The target was a bacterial anti-anti-sigma factor.

Target sequence: MPILTDLSDSGSALTIKIIGKFNFPMASDFRRAYTSSDQVAEYFLDLQNTEYLDSSALGMIIALWEYVERDKTRITIINANEEVTKILKSANFDQLLNMSNA

Starting nanobody, numbered sequentially along the chain: QVQLQESGGGLVQPGGSLRLSCAASGRSISRALLSWFRQAPGKEREFVAVALPGGGGTFYADSVQGRFTVSRDDAKNTVYLQMNSLKPEDTAVYYCAIMDDVTPNHIEVYWGQGTQVTVSA

Co-folded model of the target and the binder:
Amino acid sequence: MPILTDLSDSGSALTIKIIGKFNFPMASDFRRAYTSSDQVAEYFLDLQNTEYLDSSALGMIIALWEYVERDKTRITIINANEEVTKILKSANFDQLLNMSNA
Amino acid sequence: QVQLQESGGGLVQPGGSLRLSCAASGRSISRALLSWFRQAPGKEREFVAVALPGGGGTFYADSVQGRFTVSRDDAKNTVYLQMNSLKPEDTAVYYCAIMDDVTPNHIEVYWGQGTQVTVSA
Repeated sequence: MPILTDLSDSGSALTIKIIGKFNFPMASDFRRAYTSSDQVAEYFLDLQNTEYLDSSALGMIIALWEYVERDKTRITIINANEEVTKILKSANFDQLLNMSNA
Repeated sequence: QVQLQESGGGLVQPGGSLRLSCAASGRSISRALLSWFRQAPGKEREFVAVALPGGGGTFYADSVQGRFTVSRDDAKNTVYLQMNSLKPEDTAVYYCAIMDDVTPNHIEVYWGQGTQVTVSA
């Protein structure tokens, strides 16, 4: 189940793309996606190709938030569908990170 | 039907301690993500603490790190927040939240009604 990373040309942003099922089997690969390189100013979590997610995915997002020293301005979820966006907002994850409409 | 009942709030002196409880009914919390938020007068609701299921660990906001401890008792279907070294800025209504999978790609989020914590001399 692939996780793809894309470092911006300036090196200031890392995009982590989740392809398929965002659930517990992905946890090691997800952590490695953001820990295997130098820290960057901004992290984008791209859910455009995410088939579904579960509560373990919420935990993985919290781990990334802890990694960026609990700085909301450094994490943005992009391309989340309406259902995922509603779940995240109802759980107040918009207090932990930024979100943009899909 | 999931119902959440917070308790344990009250008035306490600075430096004191309180233990909040959130008892769930209607569904087991054993696989759920359990969290605490708080809302002070005139402020937005803010994250306090979270306990992941399955031994996945606990995480805290900077403002409470080292002073608050979240824990879960899956047998009693209850999540706790132990609050030590309380400060006036901890004054808020505290809410528990449960985030539970219903089916793949369908997460239900349940909120309690809140319990007041007031820290004043």

All structures and binding effects below were computed, so they are plausible estimates rather than measurements.

Introducing Phe59→Tyr and Asn105→Tyr into the binder was predicted to leave binding about the same. In CDR2, Tyr59 kept the ring's contacts with target Ile62 and Glu66 and added Ala63. In CDR3, Tyr105 lay against target Tyr52, as asparagine had. The starting design remained the running best.

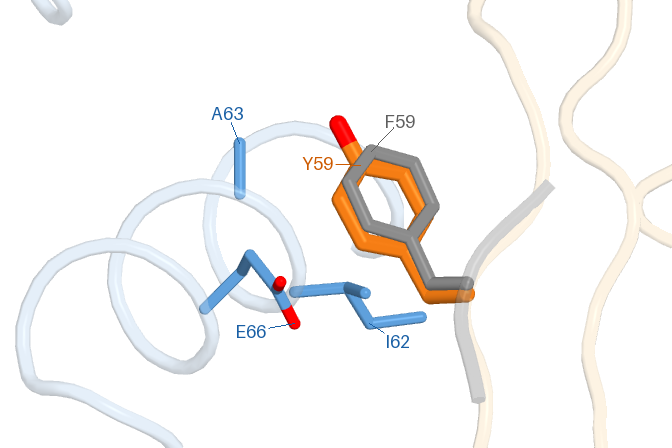
Phe59→Tyr beside target Ile62, Ala63 and Glu66, with the old side chain gray, the new one orange and target residues blue. Throughout, dashed lines are the polar contacts of just the one model drawn; the discussion ignores those that don't recur across predictions.

The Leu33→Gln, Val50→Phe mutant was predicted to associate less readily than the running best. Leu33 in CDR1 had rested on target Leu58, and Val50 in CDR2 on target Ile62. The mutant could not be placed reliably, perhaps because a polar amide or a bulky ring disturbed these aliphatic pairings.

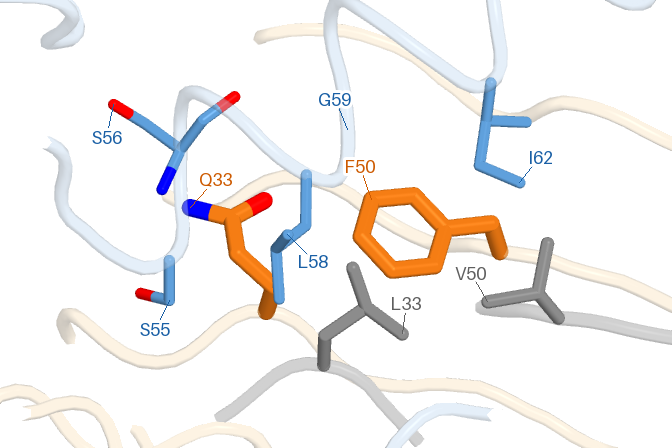
Leu33→Gln and Val50→Phe near target Ser55, Leu58, Gly59 and Ile62.

The binder carrying Asp101→Arg and Val109→Ile, both in CDR3, was predicted to underperform the running best, and its docking was uncertain. Asp101 had hydrogen-bonded to the backbone and side chain of target Ser55, despite the like charge of target Asp54 nearby. Val109 had touched target Ser90 and Ala91. Arginine offered Asp54 an opposite charge, but probably could not replace those hydrogen bonds.

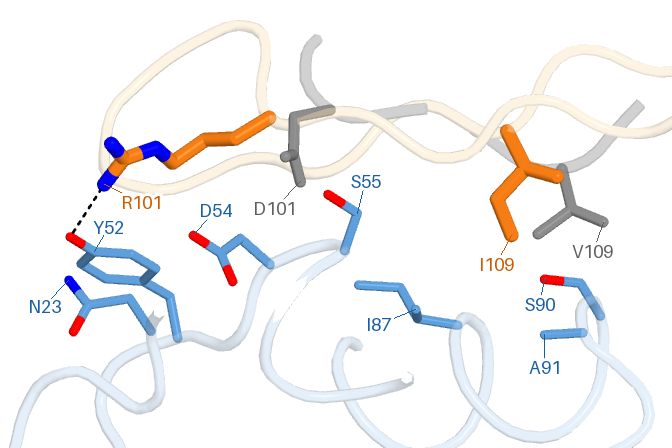
Asp101→Arg and Val109→Ile near target Asp54, Ser55, Ser90 and Ala91.

With Asn105→Val and Ile107→Ala, binding was expected to weaken. Asn105 had touched target Tyr52, while Ile107 in CDR3 had reached across target Leu53, Asp54, Leu58 and Ile87. No dependable complex emerged. Alanine may have been too small for that largely hydrophobic patch.

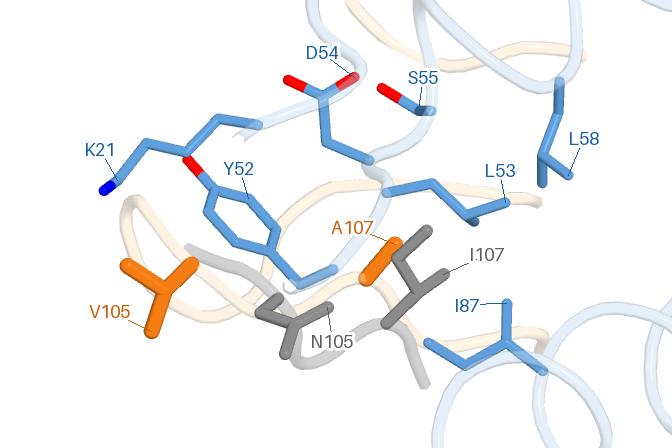
Ile107→Ala and Asn105→Val near target Tyr52, Leu53, Leu58 and Ile87.

The Arg31→Asn, Asn105→Gly mutant was predicted to associate more readily and became the running best. Position 31 in CDR1 only grazed target Ser55, before and after. Gly105 brushed target Tyr52 and Leu53, giving up asparagine's firmer contact with Tyr52. The contacts did not explain the gain, though glycine may have eased the loop's turn.

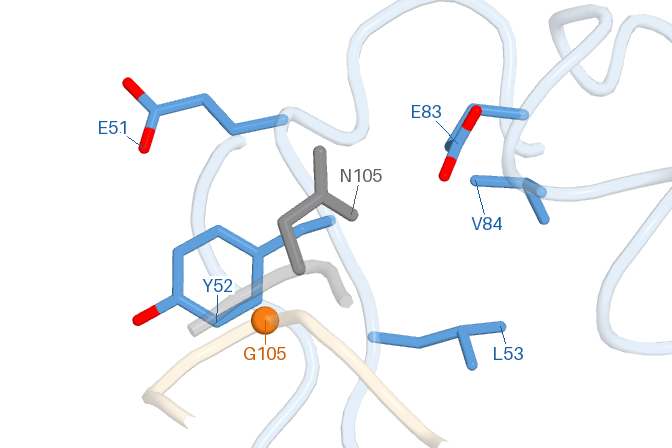
Asn105→Gly near target Glu51, Tyr52 and Leu53.

Carrying Asp101→Asn and Gly105→Arg, the binder was predicted to fall far behind the running best, with no trustworthy placement. Asparagine kept aspartate's size but swapped an acceptor oxygen for a donor group, possibly spoiling the bonds to target Ser55. Arginine also put a long, charged chain where glycine had skimmed target Tyr52.

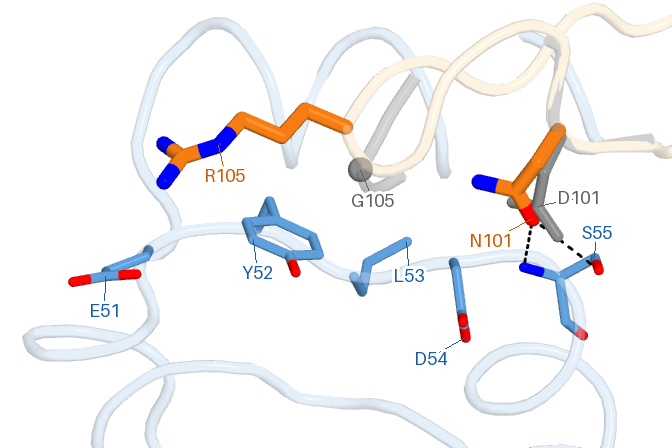
Asp101→Asn and Gly105→Arg near target Tyr52, Leu53, Asp54 and Ser55.

Introducing Leu33→Gly and Asp101→Gln was predicted to weaken binding greatly. Glycine removed the side chain that had met target Leu58, and glutamine put a longer, neutral group at target Ser55. Either could have left the binding mode unresolved, as it was here.

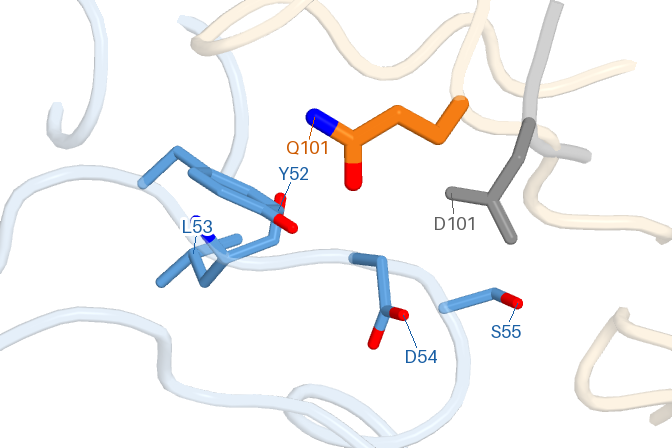
Asp101→Gln near target Tyr52, Leu53, Asp54 and Ser55.

The Leu34→Ala, Ile107→Val mutant was predicted to associate far more readily and became the running best. Position 34 in CDR1 had no lasting target contact in either form. Val107 kept target Asp54 and Ile87 but let go of Leu53 and Leu58. Meanwhile, binder Leu33 gained target Ser55, and framework Arg45 and Phe47 formed backbone hydrogen bonds to target Gln95. The smaller side chains may have let the nanobody settle differently, though their effects could not be separated.

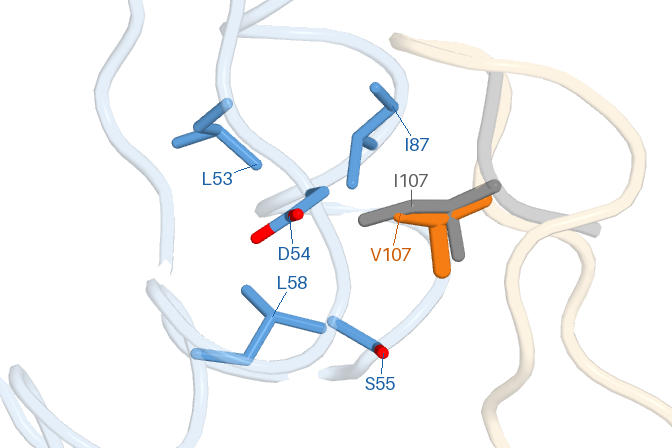
Ile107→Val near target Leu53, Asp54, Leu58 and Ile87.

The binder carrying Leu33→Ala and Phe59→Ile was predicted to underperform the running best badly, and its position was uncertain. Leu33 had covered target Ser55 and Leu58, and Phe59 had spanned target Ile62, Ala63 and Glu66. Both replacements stayed nonpolar but presumably covered too little of these helical surfaces.

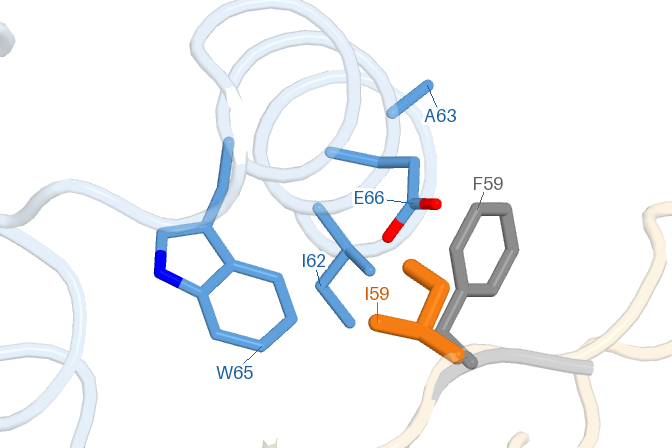
Phe59→Ile, laid onto the earlier design's pose, near target Ile62, Ala63, Trp65 and Glu66.

With Thr103→Ala and Val109→Ile, binding was expected to improve, and this mutant became the running best. Position 103 in CDR3 made no persistent target contact either way. Ile109 met the same target Ser90 and Ala91 as valine, perhaps more snugly with its extra carbon. Its presence here suggested that Arg101 had caused the earlier setback involving Ile109.

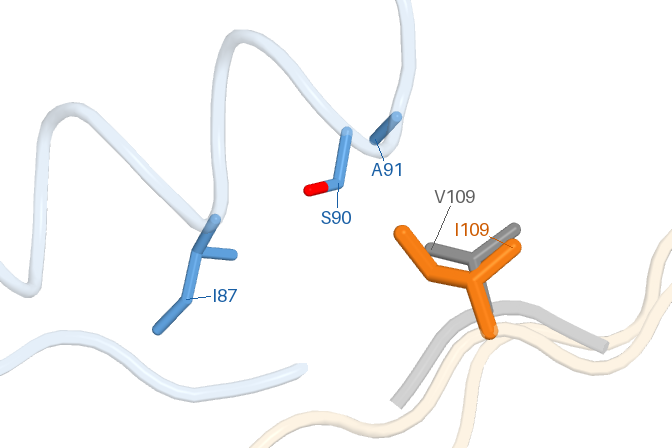
Val109→Ile beside target Ile87, Ser90 and Ala91.

The Leu52→Gln, Asp101→Thr mutant was predicted to associate far less readily, without a credible docked arrangement. Leu52 in CDR2 had lain over target Gly59, where the absent side chain leaves a surface suited to close nonpolar packing. Glutamine may have fitted it poorly, and threonine's hydroxyl probably could not imitate a carboxylate at target Ser55.

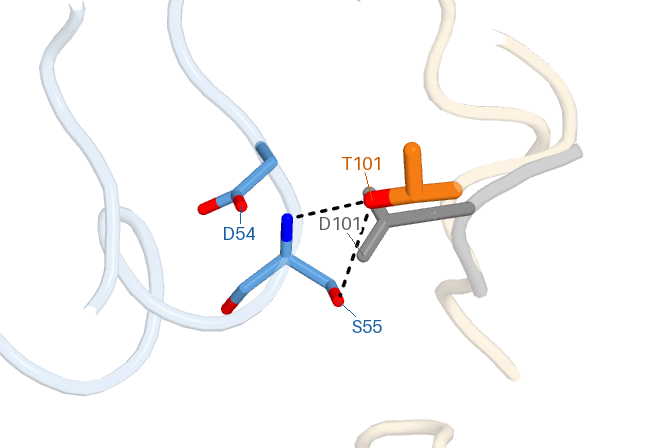
Asp101→Thr beside target Asp54 and Ser55.

Carrying Pro104→Asp and Gly105→Phe in CDR3, the binder was predicted to trail the running best by a wide margin. Asp104 lost proline's faint touch on target Tyr52. Phe105 packed against Tyr52 but lost glycine's light contacts with target Leu53 and Ile87. Since tyrosine had been tolerated at 105, bulk alone seemed an unlikely cause. Replacing proline and glycine together may have reshaped the loop.

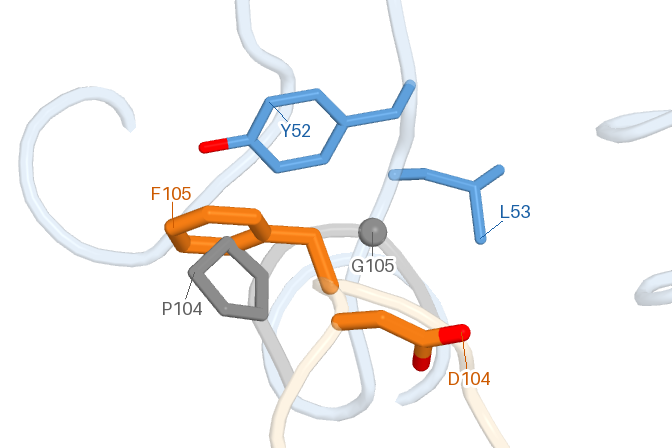
Gly105→Phe and Pro104→Asp near target Tyr52 and Leu53.

Introducing Leu52→Tyr and Phe59→Met was predicted to weaken binding sharply, and no reliable complex formed. Tyrosine may have crowded target Gly59, while flexible methionine lacked the flat face that had covered target Ile62, Ala63 and Glu66.

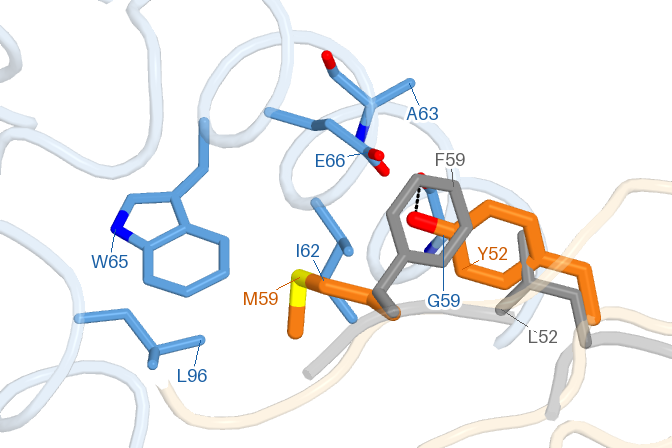
Phe59→Met and Leu52→Tyr near target Gly59, Ile62, Ala63 and Glu66.

The Leu33→Lys, Asp101→Asn mutant was predicted to associate far less readily, with its orientation unsettled. Lysine brought a charge to the site facing hydrophobic target Leu58. Asparagine again removed the carboxylate bonded to target Ser55, and any relief of repulsion from target Asp54 did not rescue the pair.

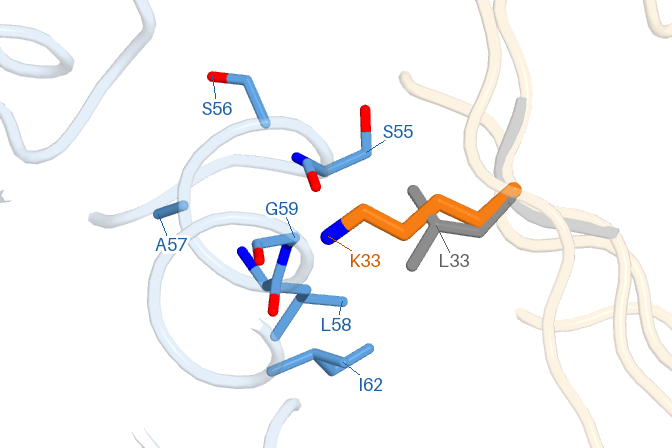
Leu33→Lys, laid onto the earlier design's pose, near target Ser55, Leu58, Gly59 and Ile62.

The binder carrying Leu52→Phe and Asp101→Gln was predicted to perform far below the running best and could not be docked convincingly. Phenylalanine kept position 52 hydrophobic but may have been too large over target Gly59. Glutamine's likely disruption of the bonds to target Ser55 was an equally plausible cause.

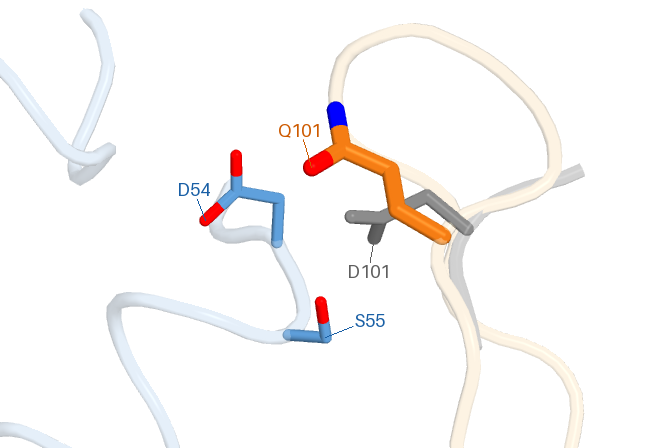
Asp101→Gln, laid onto the earlier design's pose, beside target Asp54 and Ser55.

With Asp101→Glu and Ile109→Tyr, binding was expected to weaken greatly, and the placement was again doubtful. Glutamate kept the charge, but its extra length may have misaligned it with target Ser55. Tyrosine put a large ring where isoleucine had fitted against target Ser90 and Ala91.

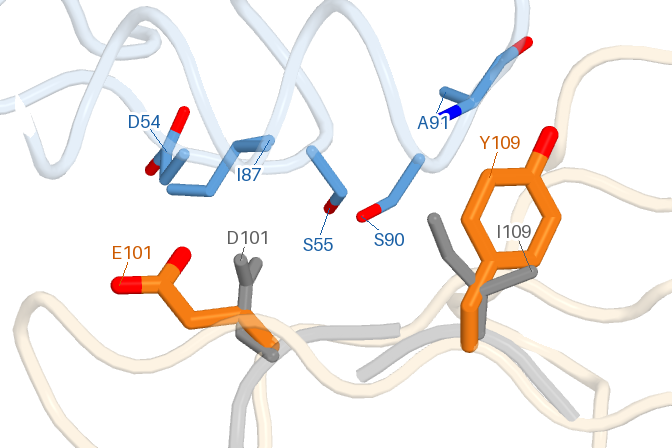
Ile109→Tyr and Asp101→Glu, laid onto the earlier design's pose, near target Asp54, Ser55, Ser90 and Ala91.

The Phe59→Leu, Ile109→Phe mutant was predicted to associate far less readily, with no well-defined complex. It removed the ring over target Ile62, Ala63 and Glu66 and added one at target Ser90 and Ala91. Both sites stayed hydrophobic, which suggested that shape mattered at one or both.

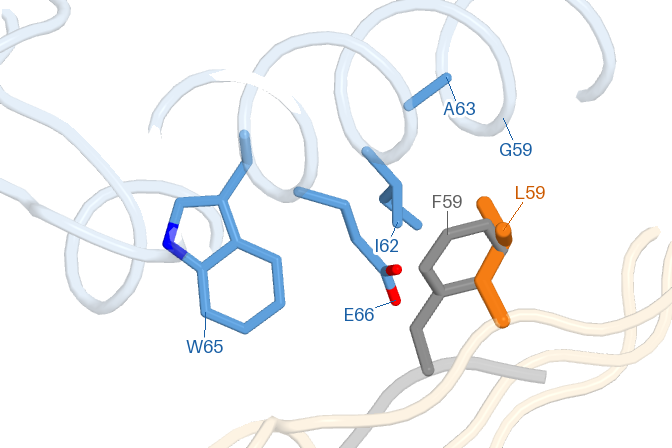
Phe59→Leu near target Ile62, Ala63, Trp65 and Glu66.

The overall best carried Arg31→Asn, Leu34→Ala, Thr103→Ala, Asn105→Gly, Ile107→Val and Val109→Ile. Its interface was modelled with confidence, and it was predicted to bind far better than the starting design.

Final sequence: QVQLQESGGGLVQPGGSLRLSCAASGRSISNALASWFRQAPGKEREFVAVALPGGGGTFYADSVQGRFTVSRDDAKNTVYLQMNSLKPEDTAVYYCAIMDDVAPGHVEIYWGQGTQVTVSA

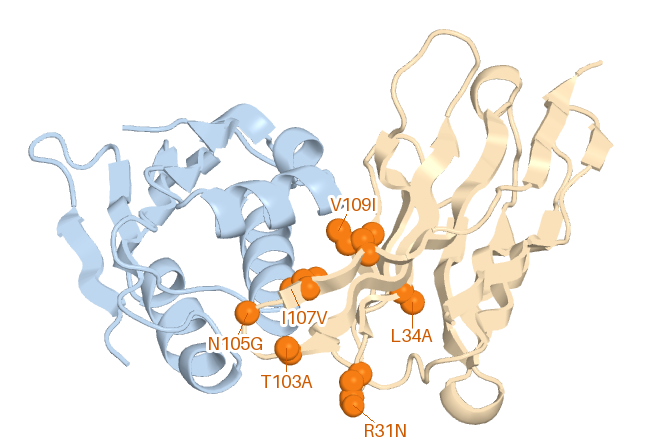
The whole final complex, with the target pale blue, the binder pale orange and side chains that differ from the start as orange spheres.

For this target, the predictions favored close nonpolar packing around a short acidic anchor, although substitutions always came in pairs and each preference was an inference. The anchor was binder Asp101, hydrogen-bonded to target Ser55; every mutant that replaced it fared worse. Along the helix from target Ser55 to Glu66, the binder did best with Leu33 on Leu58, Val50 on Ile62, Leu52 on Gly59, and an aromatic ring at 59 over Ile62, Ala63 and Glu66. In CDR3, the favored choices were Gly105 after Pro104, Val107 against target Asp54 and Ile87, and Ile109 against target Ser90 and Ala91, with Met99 also meeting Ala91.

The framework contacts were never varied. Binder Phe37 met target Asn92, Phe47 met target Trp65 and Leu96, Asp62 formed a salt bridge with target Arg70, and Arg45 and Phe47 made backbone hydrogen bonds to target Gln95.

The predictions argued against polar or tiny residues at binder position 33, glutamine at 52, rings at 50, 52 or 109, non-aromatic residues at 59, alanine at 107, and exchanging Asp101 merely because target Asp54 shares its charge.